# Mutating a helical minibinder against an ArsR-type protein

The starting design is an 83-residue minibinder that lays its first and third helices against an HTH arsR-type domain-containing protein from Spirochaetota. All structures and binding effects described here are computed, and none has been measured.

Target sequence: MDKSQYDEEKILEYSKKLKVIGHPLRLKLLILIKEKSTCVGDLWQCLHTSQPVISQHLAVLKDAGIVISEVKGNKRIYKVVDTFIDDLIKSFKL

Starting binder: MVELLVRSFQQLDAAMDNFSRRRKAGEDAAEVTRDVEREIRRISADFAADFDEKAPSMSKEEREEVKDNFLKFANALISPIKQ

Predicted structure:
């Protein structure tokens, strides 16, 4: 269990996150979710794409542990919960 | 600006994938780490140059902050490799 050279689990974790954010639509989604813009409830309208495409990318973000969803009233909202990604978005002033 | 970041993240991902592939193939850890570290530095320098050209609305101070933050992010990716 002690990996003396490097931590392969951390390398896999970082690589997974990098693959997730290395996509234009997913990075745009993260920015919108973090800003809590007027488009949060209708993300596909803000991004000029379809609801099924947006849902697919949100599922990828959830599966990677980067965002969570919560039901608030009759709407599903998303929050960024991964601190590494949250700090990244803040640091690029997007 | 999103496209520049995405491209740079894809380059970093390729560098990390290359690290994993070479290590699984049995290549020397010190050699692979040195090569990947060099590639990460090159990617960071390319980002910084492209960013300066594409962010005319930012102040010089804000541009320097973003470039520094990219370098910090890139270094954080290689921290498990350097152990």
């Amino acid at each position: 269990m002690d990996k003396s050279q490097y931590d392969e689990e951390k390398i896999l974790e970082y690589s997974k996150k990098l693959k997730v954010i290395g996509h234009p639509l997913r990075l745009k989604l993260l920015i919108l979710i973090k800003e809590k813009s007027t488009c949060v409830g209708d993300l596909w309208q803000c991004l000029h794409t379809s609801q099924p495409v947006i849902s697919q990318h949100l599922a990828v973000l959830k599966d990677a542990g980067i965002v969570i969803s919560e039901v608030k009233g009759n709407k599903r909202i998303y929050k960024v919960v991964d601190t590494f990604i949250d700090d990244l978005i803040k640091s690029f002033k997007l | 600006m999103v496209e520049l970041l995405v491209r740079s993240f894809q380059q970093l991902d390729a560098a990390m994938d290359n690290f994993s592939r070479r290590r699984k193939a049995g290549e020397d850890a010190a050699e692979v780490t040195r090569d990947v570290e060099r590639e990460i530095r090159r990617i960071s320098a390319d980002f910084a140059a492209d960013f300066d050209e594409k962010a005319p609305s930012m102040s010089k101070e804000e541009r320097e902050e973003v470039k520094d933050n990219f370098l910090k992010f890139a270094n954080a990716l290689i921290s498990p490799i350097k152990q």

The middle of the interface is hydrophobic. Binder residues L5, F9, F70 and F73 cover a patch that includes the target's L18, I21, F84, L88 and F92, while the binder's V2 and V6 lie against target L27. Charges line the edges, where binder D13 and D17 pair with target K19, and binder E65 with target K93.

Each trial mutates the reference, meaning the best design so far, and is judged against it.

## 1. P80N

Replacing the proline near the end of helix 3 with asparagine is predicted to be helpful. The proline touches the target's K10, I11 and Y14, and the asparagine keeps K10 and Y14, while binder M16 picks up I11. Binder L5 trades target L94 for L27, and binder F51 reaches target F92. The salt bridge to target K93 is lost, as is a hydrogen bond from binder N69 to the backbone of target S91.

Proline lacks the backbone NH that a helix uses for hydrogen bonding, so removing it may let the binder settle more comfortably. P80N is carried forward.

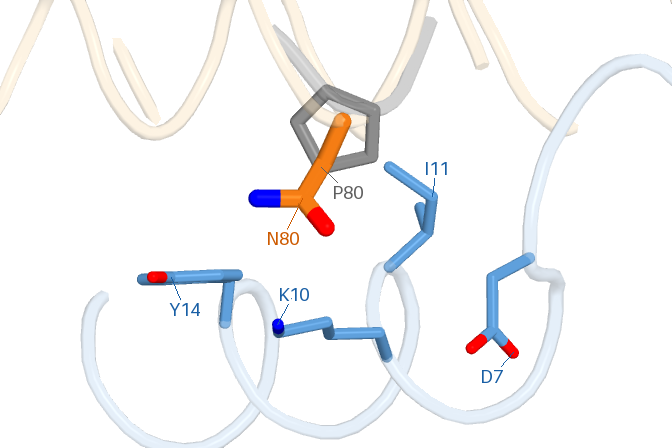
P80N near target D7, K10, I11 and Y14, with the old side chain in gray, the new one in orange and target residues in blue. In every panel, a dashed line is a polar contact in that particular model; the text goes by what most predictions agree on, which may be fewer bonds.

## 2. F73R

Arginine at this helix 3 position is expected to reduce affinity sharply. In the reference, F73 nestles among the target's Y14, L18 and F84, whereas the mutant cannot be placed reliably on the target. The likely problem is that a charge is costly to bury where an aromatic ring used to fit.

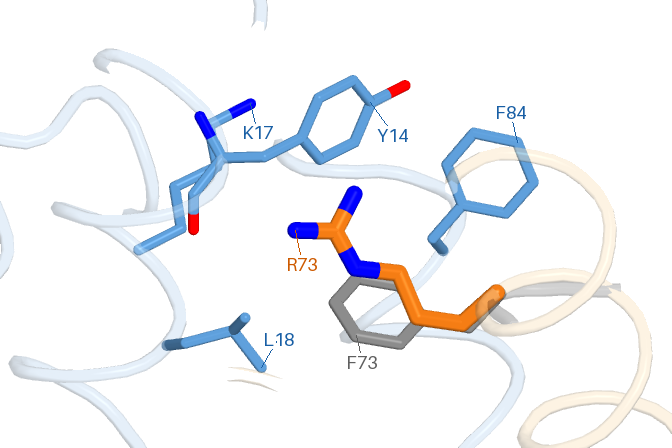
F73R laid onto the reference pose, with target Y14, K17, L18 and F84.

## 3. K82R

This swap of one positive residue for another at the end of helix 3 is predicted to be harmless. The lysine only grazes target Q5, and the arginine finds no lasting partner. With nothing gained, the reference keeps K82.

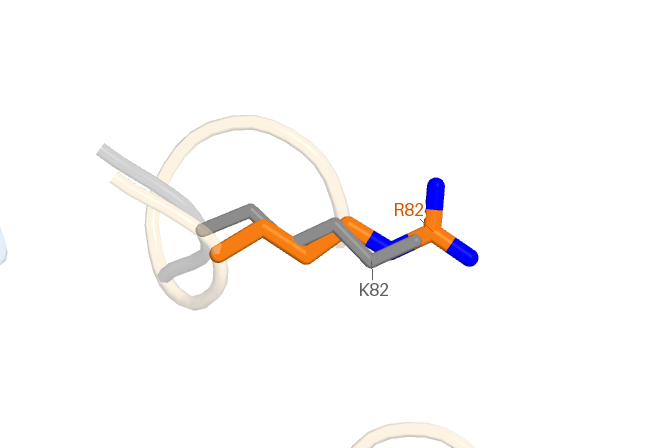
K82R, with no target residue near enough to draw.

## 4. K82N

A shorter, neutral asparagine at the same position leaves expected affinity about the same. The faint contact with target Q5 disappears here too, suggesting that neither length nor charge matters much at this site.

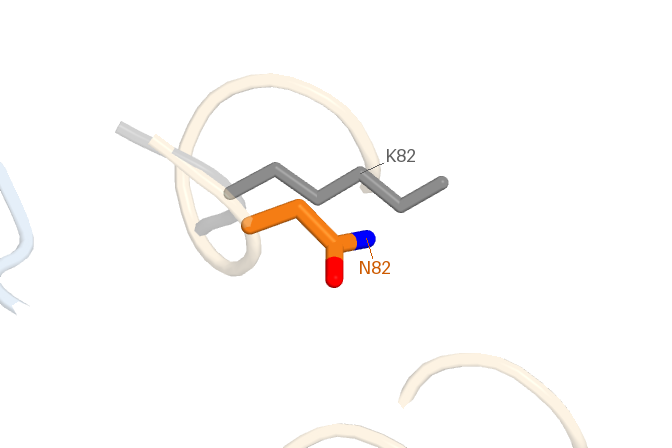
K82N, with no target residue within drawing range.

## 5. L5E

Near the start of helix 1, L5E is predicted to be very harmful. The leucine sits against the target's L27, L88 and F92, and with glutamate no convincing bound arrangement emerges. Those oily neighbours probably offer a carboxylate nothing to replace the water it would have to shed.

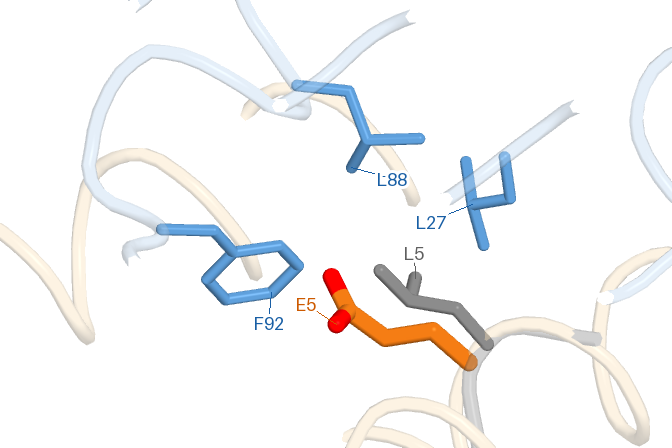
L5E superimposed on the reference pose, beside target L27, L88 and F92.

## 6. D13L

Leucine in the middle of helix 1 makes little difference to predicted affinity. The aspartate touches target L18 and forms a salt bridge with K19. The mutant, however, docks differently, with L13 against target F92. A similar outcome from another pose says little about how leucine suits the original site, and the mutation is not kept.

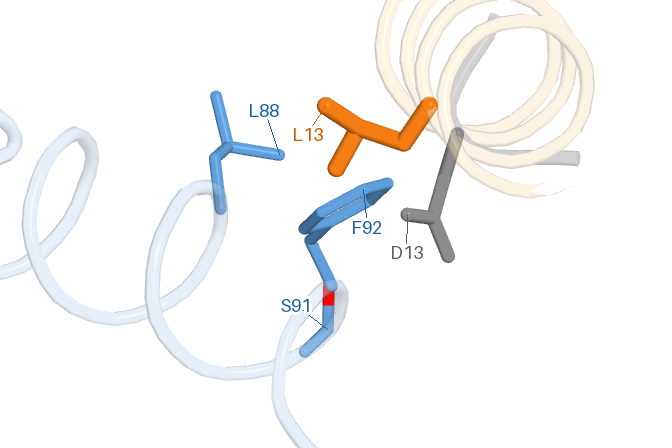
D13L with the old binder laid onto the new pose, near target L88, S91 and F92.

## 7. E65A

Trimming this helix 3 glutamate to alanine is predicted to be harmless. In the current reference it forms a salt bridge with target K90, while alanine merely brushes S91. Exposed ion pairs compete with water and often contribute little, which may be the case here. E65 stays.

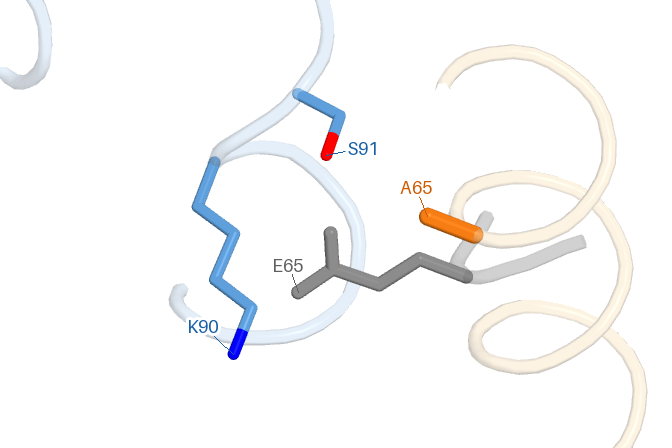
E65A beside target K90 and S91.

## 8. V6S

No real change in affinity is expected from V6S in helix 1. Valine rests against the target's G22, P24 and L27. Serine keeps P24 and hydrogen bonds to the G22 backbone, while binder F73 gains target L88. The new interactions plausibly offset the lost nonpolar contact, and the reference is unchanged.

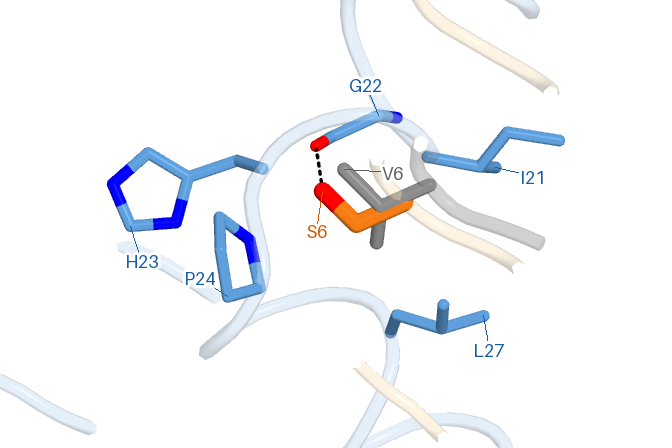
V6S among target I21, G22, H23, P24 and L27.

## 9. L5F

Phenylalanine at position 5 is expected to enhance affinity. Where leucine touches the target's L27, L88 and F92, the ring lies against F92 and L94. The surrounding core adjusts: binder F9 gains target F92, and binder F73 gains target L88. In exchange, binder F51 leaves target F92, binder N69 leaves target D87, and the salt bridge to target K90 goes.

Taken with L5E, this suggests a site that wants a hydrophobic side chain and has room for a larger one. L5F joins P80N in the reference.

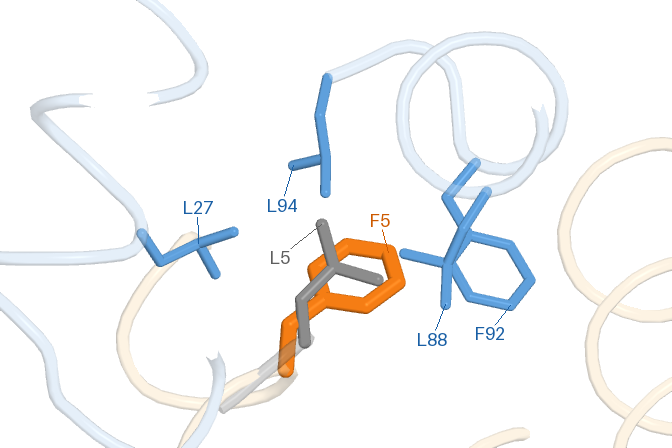
L5F with target L27, L88, F92 and L94.

## 10. D13G

Removing the side chain at position 13 altogether is predicted to be helpful. The aspartate's contact with target L18 and salt bridge with K19 give way to a hydrogen bond from the glycine backbone to target S15. Along helix 1, binder M16, D17 and K24 gain contacts with the target's S15, K19 and E8, respectively. Binder F9 loses target L88, and binder L12 loses target L18.

Glycine usually destabilizes a helix, but here it may allow a closer approach than either aspartate or leucine does. The reference now includes D13G.

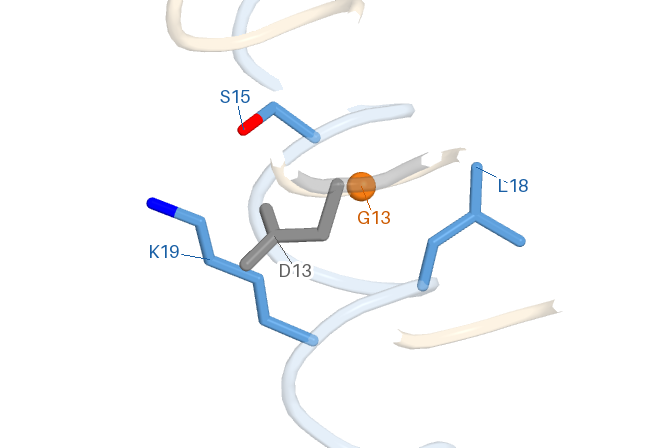
D13G facing target S15, L18 and K19.

## 11. A29S

On helix 2, A29S is predicted to be harmless. Neither alanine nor serine makes a persistent contact with the target, so the added hydroxyl has no evident job at the interface. It is not adopted.

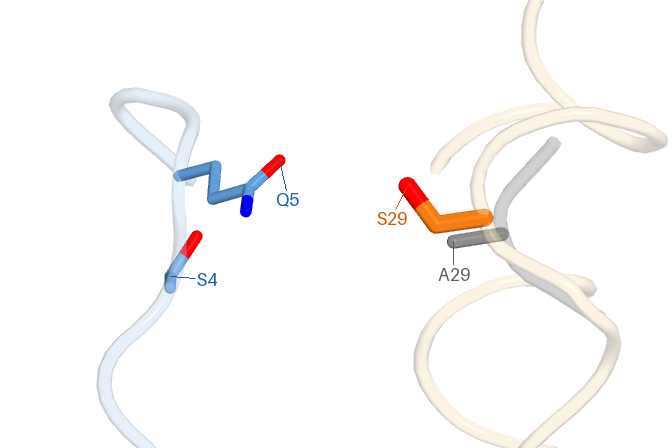
A29S with target S4 and Q5.

## 12. V66A

Shrinking this helix 3 valine to alanine is expected to reduce affinity. Valine presses against the target's F92 and K93, but alanine only skims S91. Its neighbour E65 also loses its contact and salt bridge with target K93, both present in the current reference, and binder V2 loses target L27. Binder F9 does regain target L88.

The branched side chain seems to help cover F92 and support the nearby ion pair, and V66 is retained.

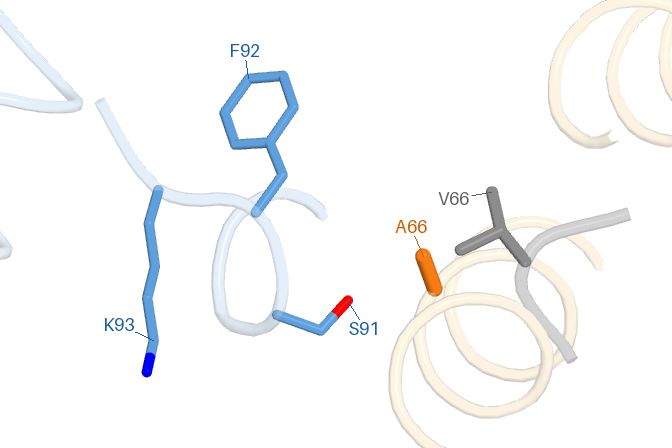
V66A next to target S91, F92 and K93.

## 13. Q83T

At the binder's last residue, threonine is predicted to be neutral. Glutamine makes glancing contact with the target's Q5 and Y6, and threonine sits more firmly against Q5. A chain end may be too mobile for that to count for much, and Q83 remains.

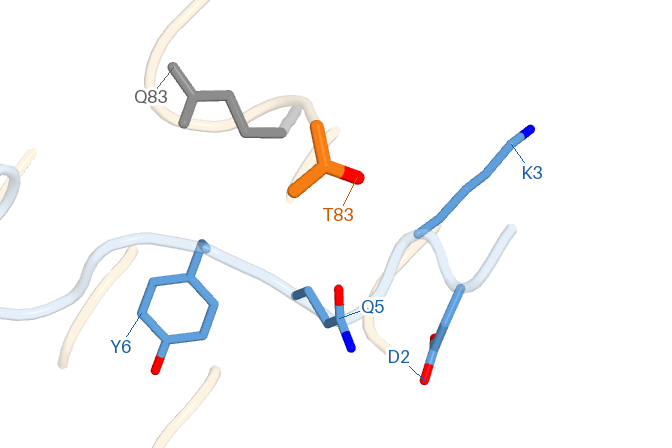
Q83T near target D2, K3, Q5 and Y6.

## 14. Q10M

Expected affinity holds steady with methionine at this helix 1 position. Glutamine lies against target G22 and hydrogen bonds to its backbone, whereas methionine only grazes L18 and G22. The bond appears dispensable, perhaps because water can satisfy the same groups. The reference keeps glutamine.

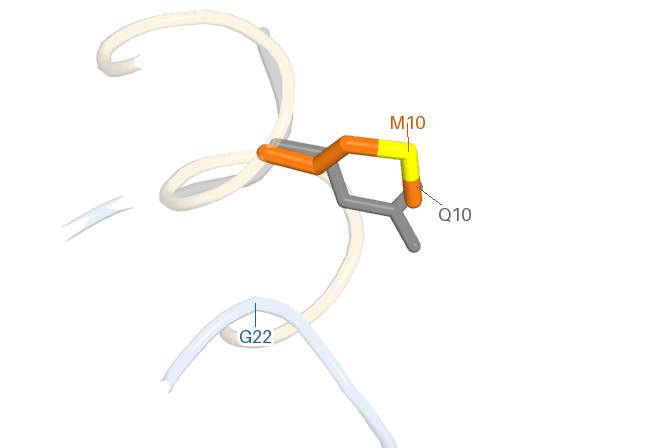
Q10M beside target G22.

## 15. K24V

Late in helix 1, K24V is predicted to be harmless. Lysine forms a salt bridge with target E8, which the short, uncharged valine hardly reaches. As with E65A, an ion pair at the rim seems to add little, though removing it brings no reason to change the reference.

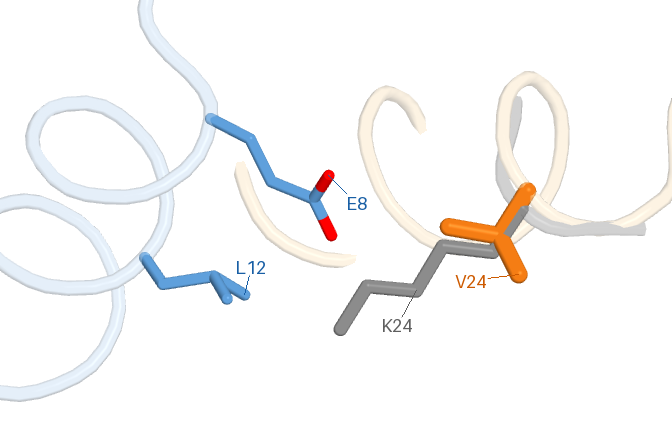
K24V with target E8 and L12.

## 16. R23W

One residue earlier, tryptophan is predicted to be harmful. Arginine leans on target Y6, and tryptophan keeps that contact while adding target K3. The contacts alone do not explain the loss, although a bulky, rigid ring might fit awkwardly against the target's N-terminal stretch. The mutation is dropped.

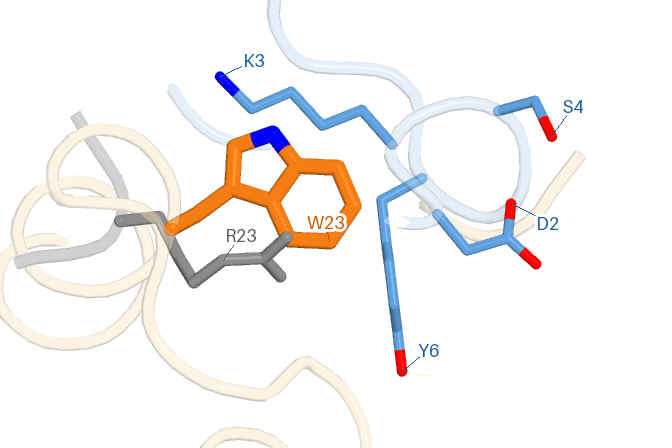
R23W near target D2, K3, S4 and Y6.

## 17. R23I

Isoleucine at the same position is expected to leave affinity roughly unchanged. It has only slight contact with target Y6, and binder K24 no longer rests against target E8. Since arginine can go at little cost, the previous result probably reflects something about tryptophan rather than the missing charge. R23 stays.

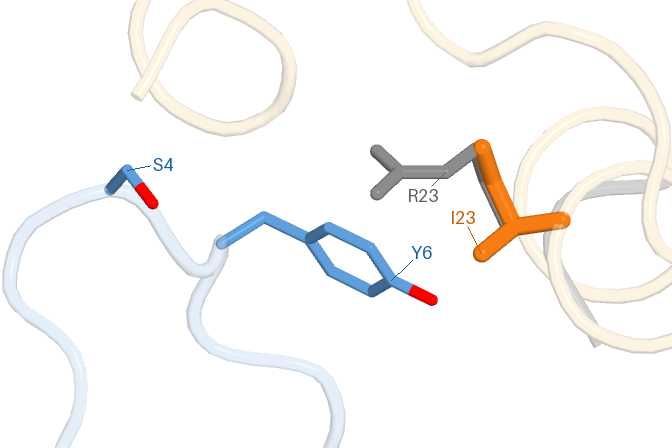
R23I beside target S4 and Y6.

## 18. N80S

Serine in place of the helix 3 asparagine is predicted to be harmless. Both side chains touch target Y14, and N80 is kept. Their equivalence fits the idea that the earlier gain comes from removing proline more than from any special property of asparagine.

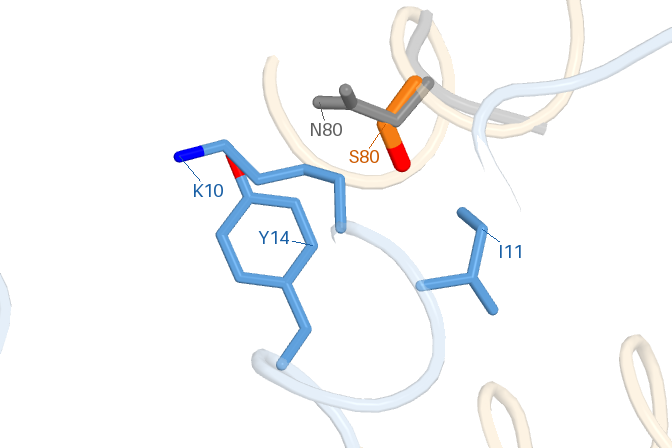
N80S with target K10, I11 and Y14.

## The final design and what the target wants

The best design carries P80N, L5F and D13G, and its predicted binding is far better than that of the start, with a confidently modelled interface.

Final binder: MVELFVRSFQQLGAAMDNFSRRRKAGEDAAEVTRDVEREIRRISADFAADFDEKAPSMSKEEREEVKDNFLKFANALISNIKQ

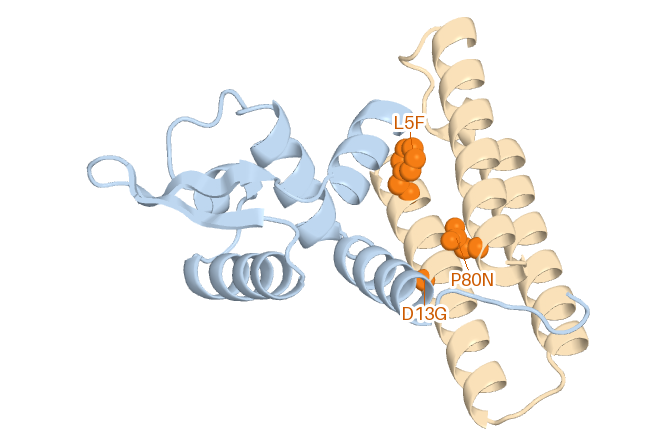
The final complex, with the target in pale blue, the binder in pale orange and the side chains that differ from the start as orange spheres.

The predictions favor a hydrophobic, largely aromatic face over the target's L18, F84, L88 and F92. Binder F5, F9, V66, F70 and F73 all converge on target F92. Position 5 does better with phenylalanine than leucine, position 66 with valine than alanine, and position 73 far better with phenylalanine than arginine. The roles of F9 and F70 are inferred from contacts alone.

Along the target's first helix, the predictions favor glycine at binder position 13, opposite target S15, and a small polar residue such as asparagine or serine at position 80, against target Y14. The rim is more forgiving: binder positions 6, 10, 24, 65, 82 and 83 each tolerate the single mutations tried, even when a hydrogen bond or salt bridge is lost.

The changes to avoid, on these predictions, are charges at binder positions 5 and 73 above all, followed by lost bulk at 66, tryptophan at 23 and proline at 80.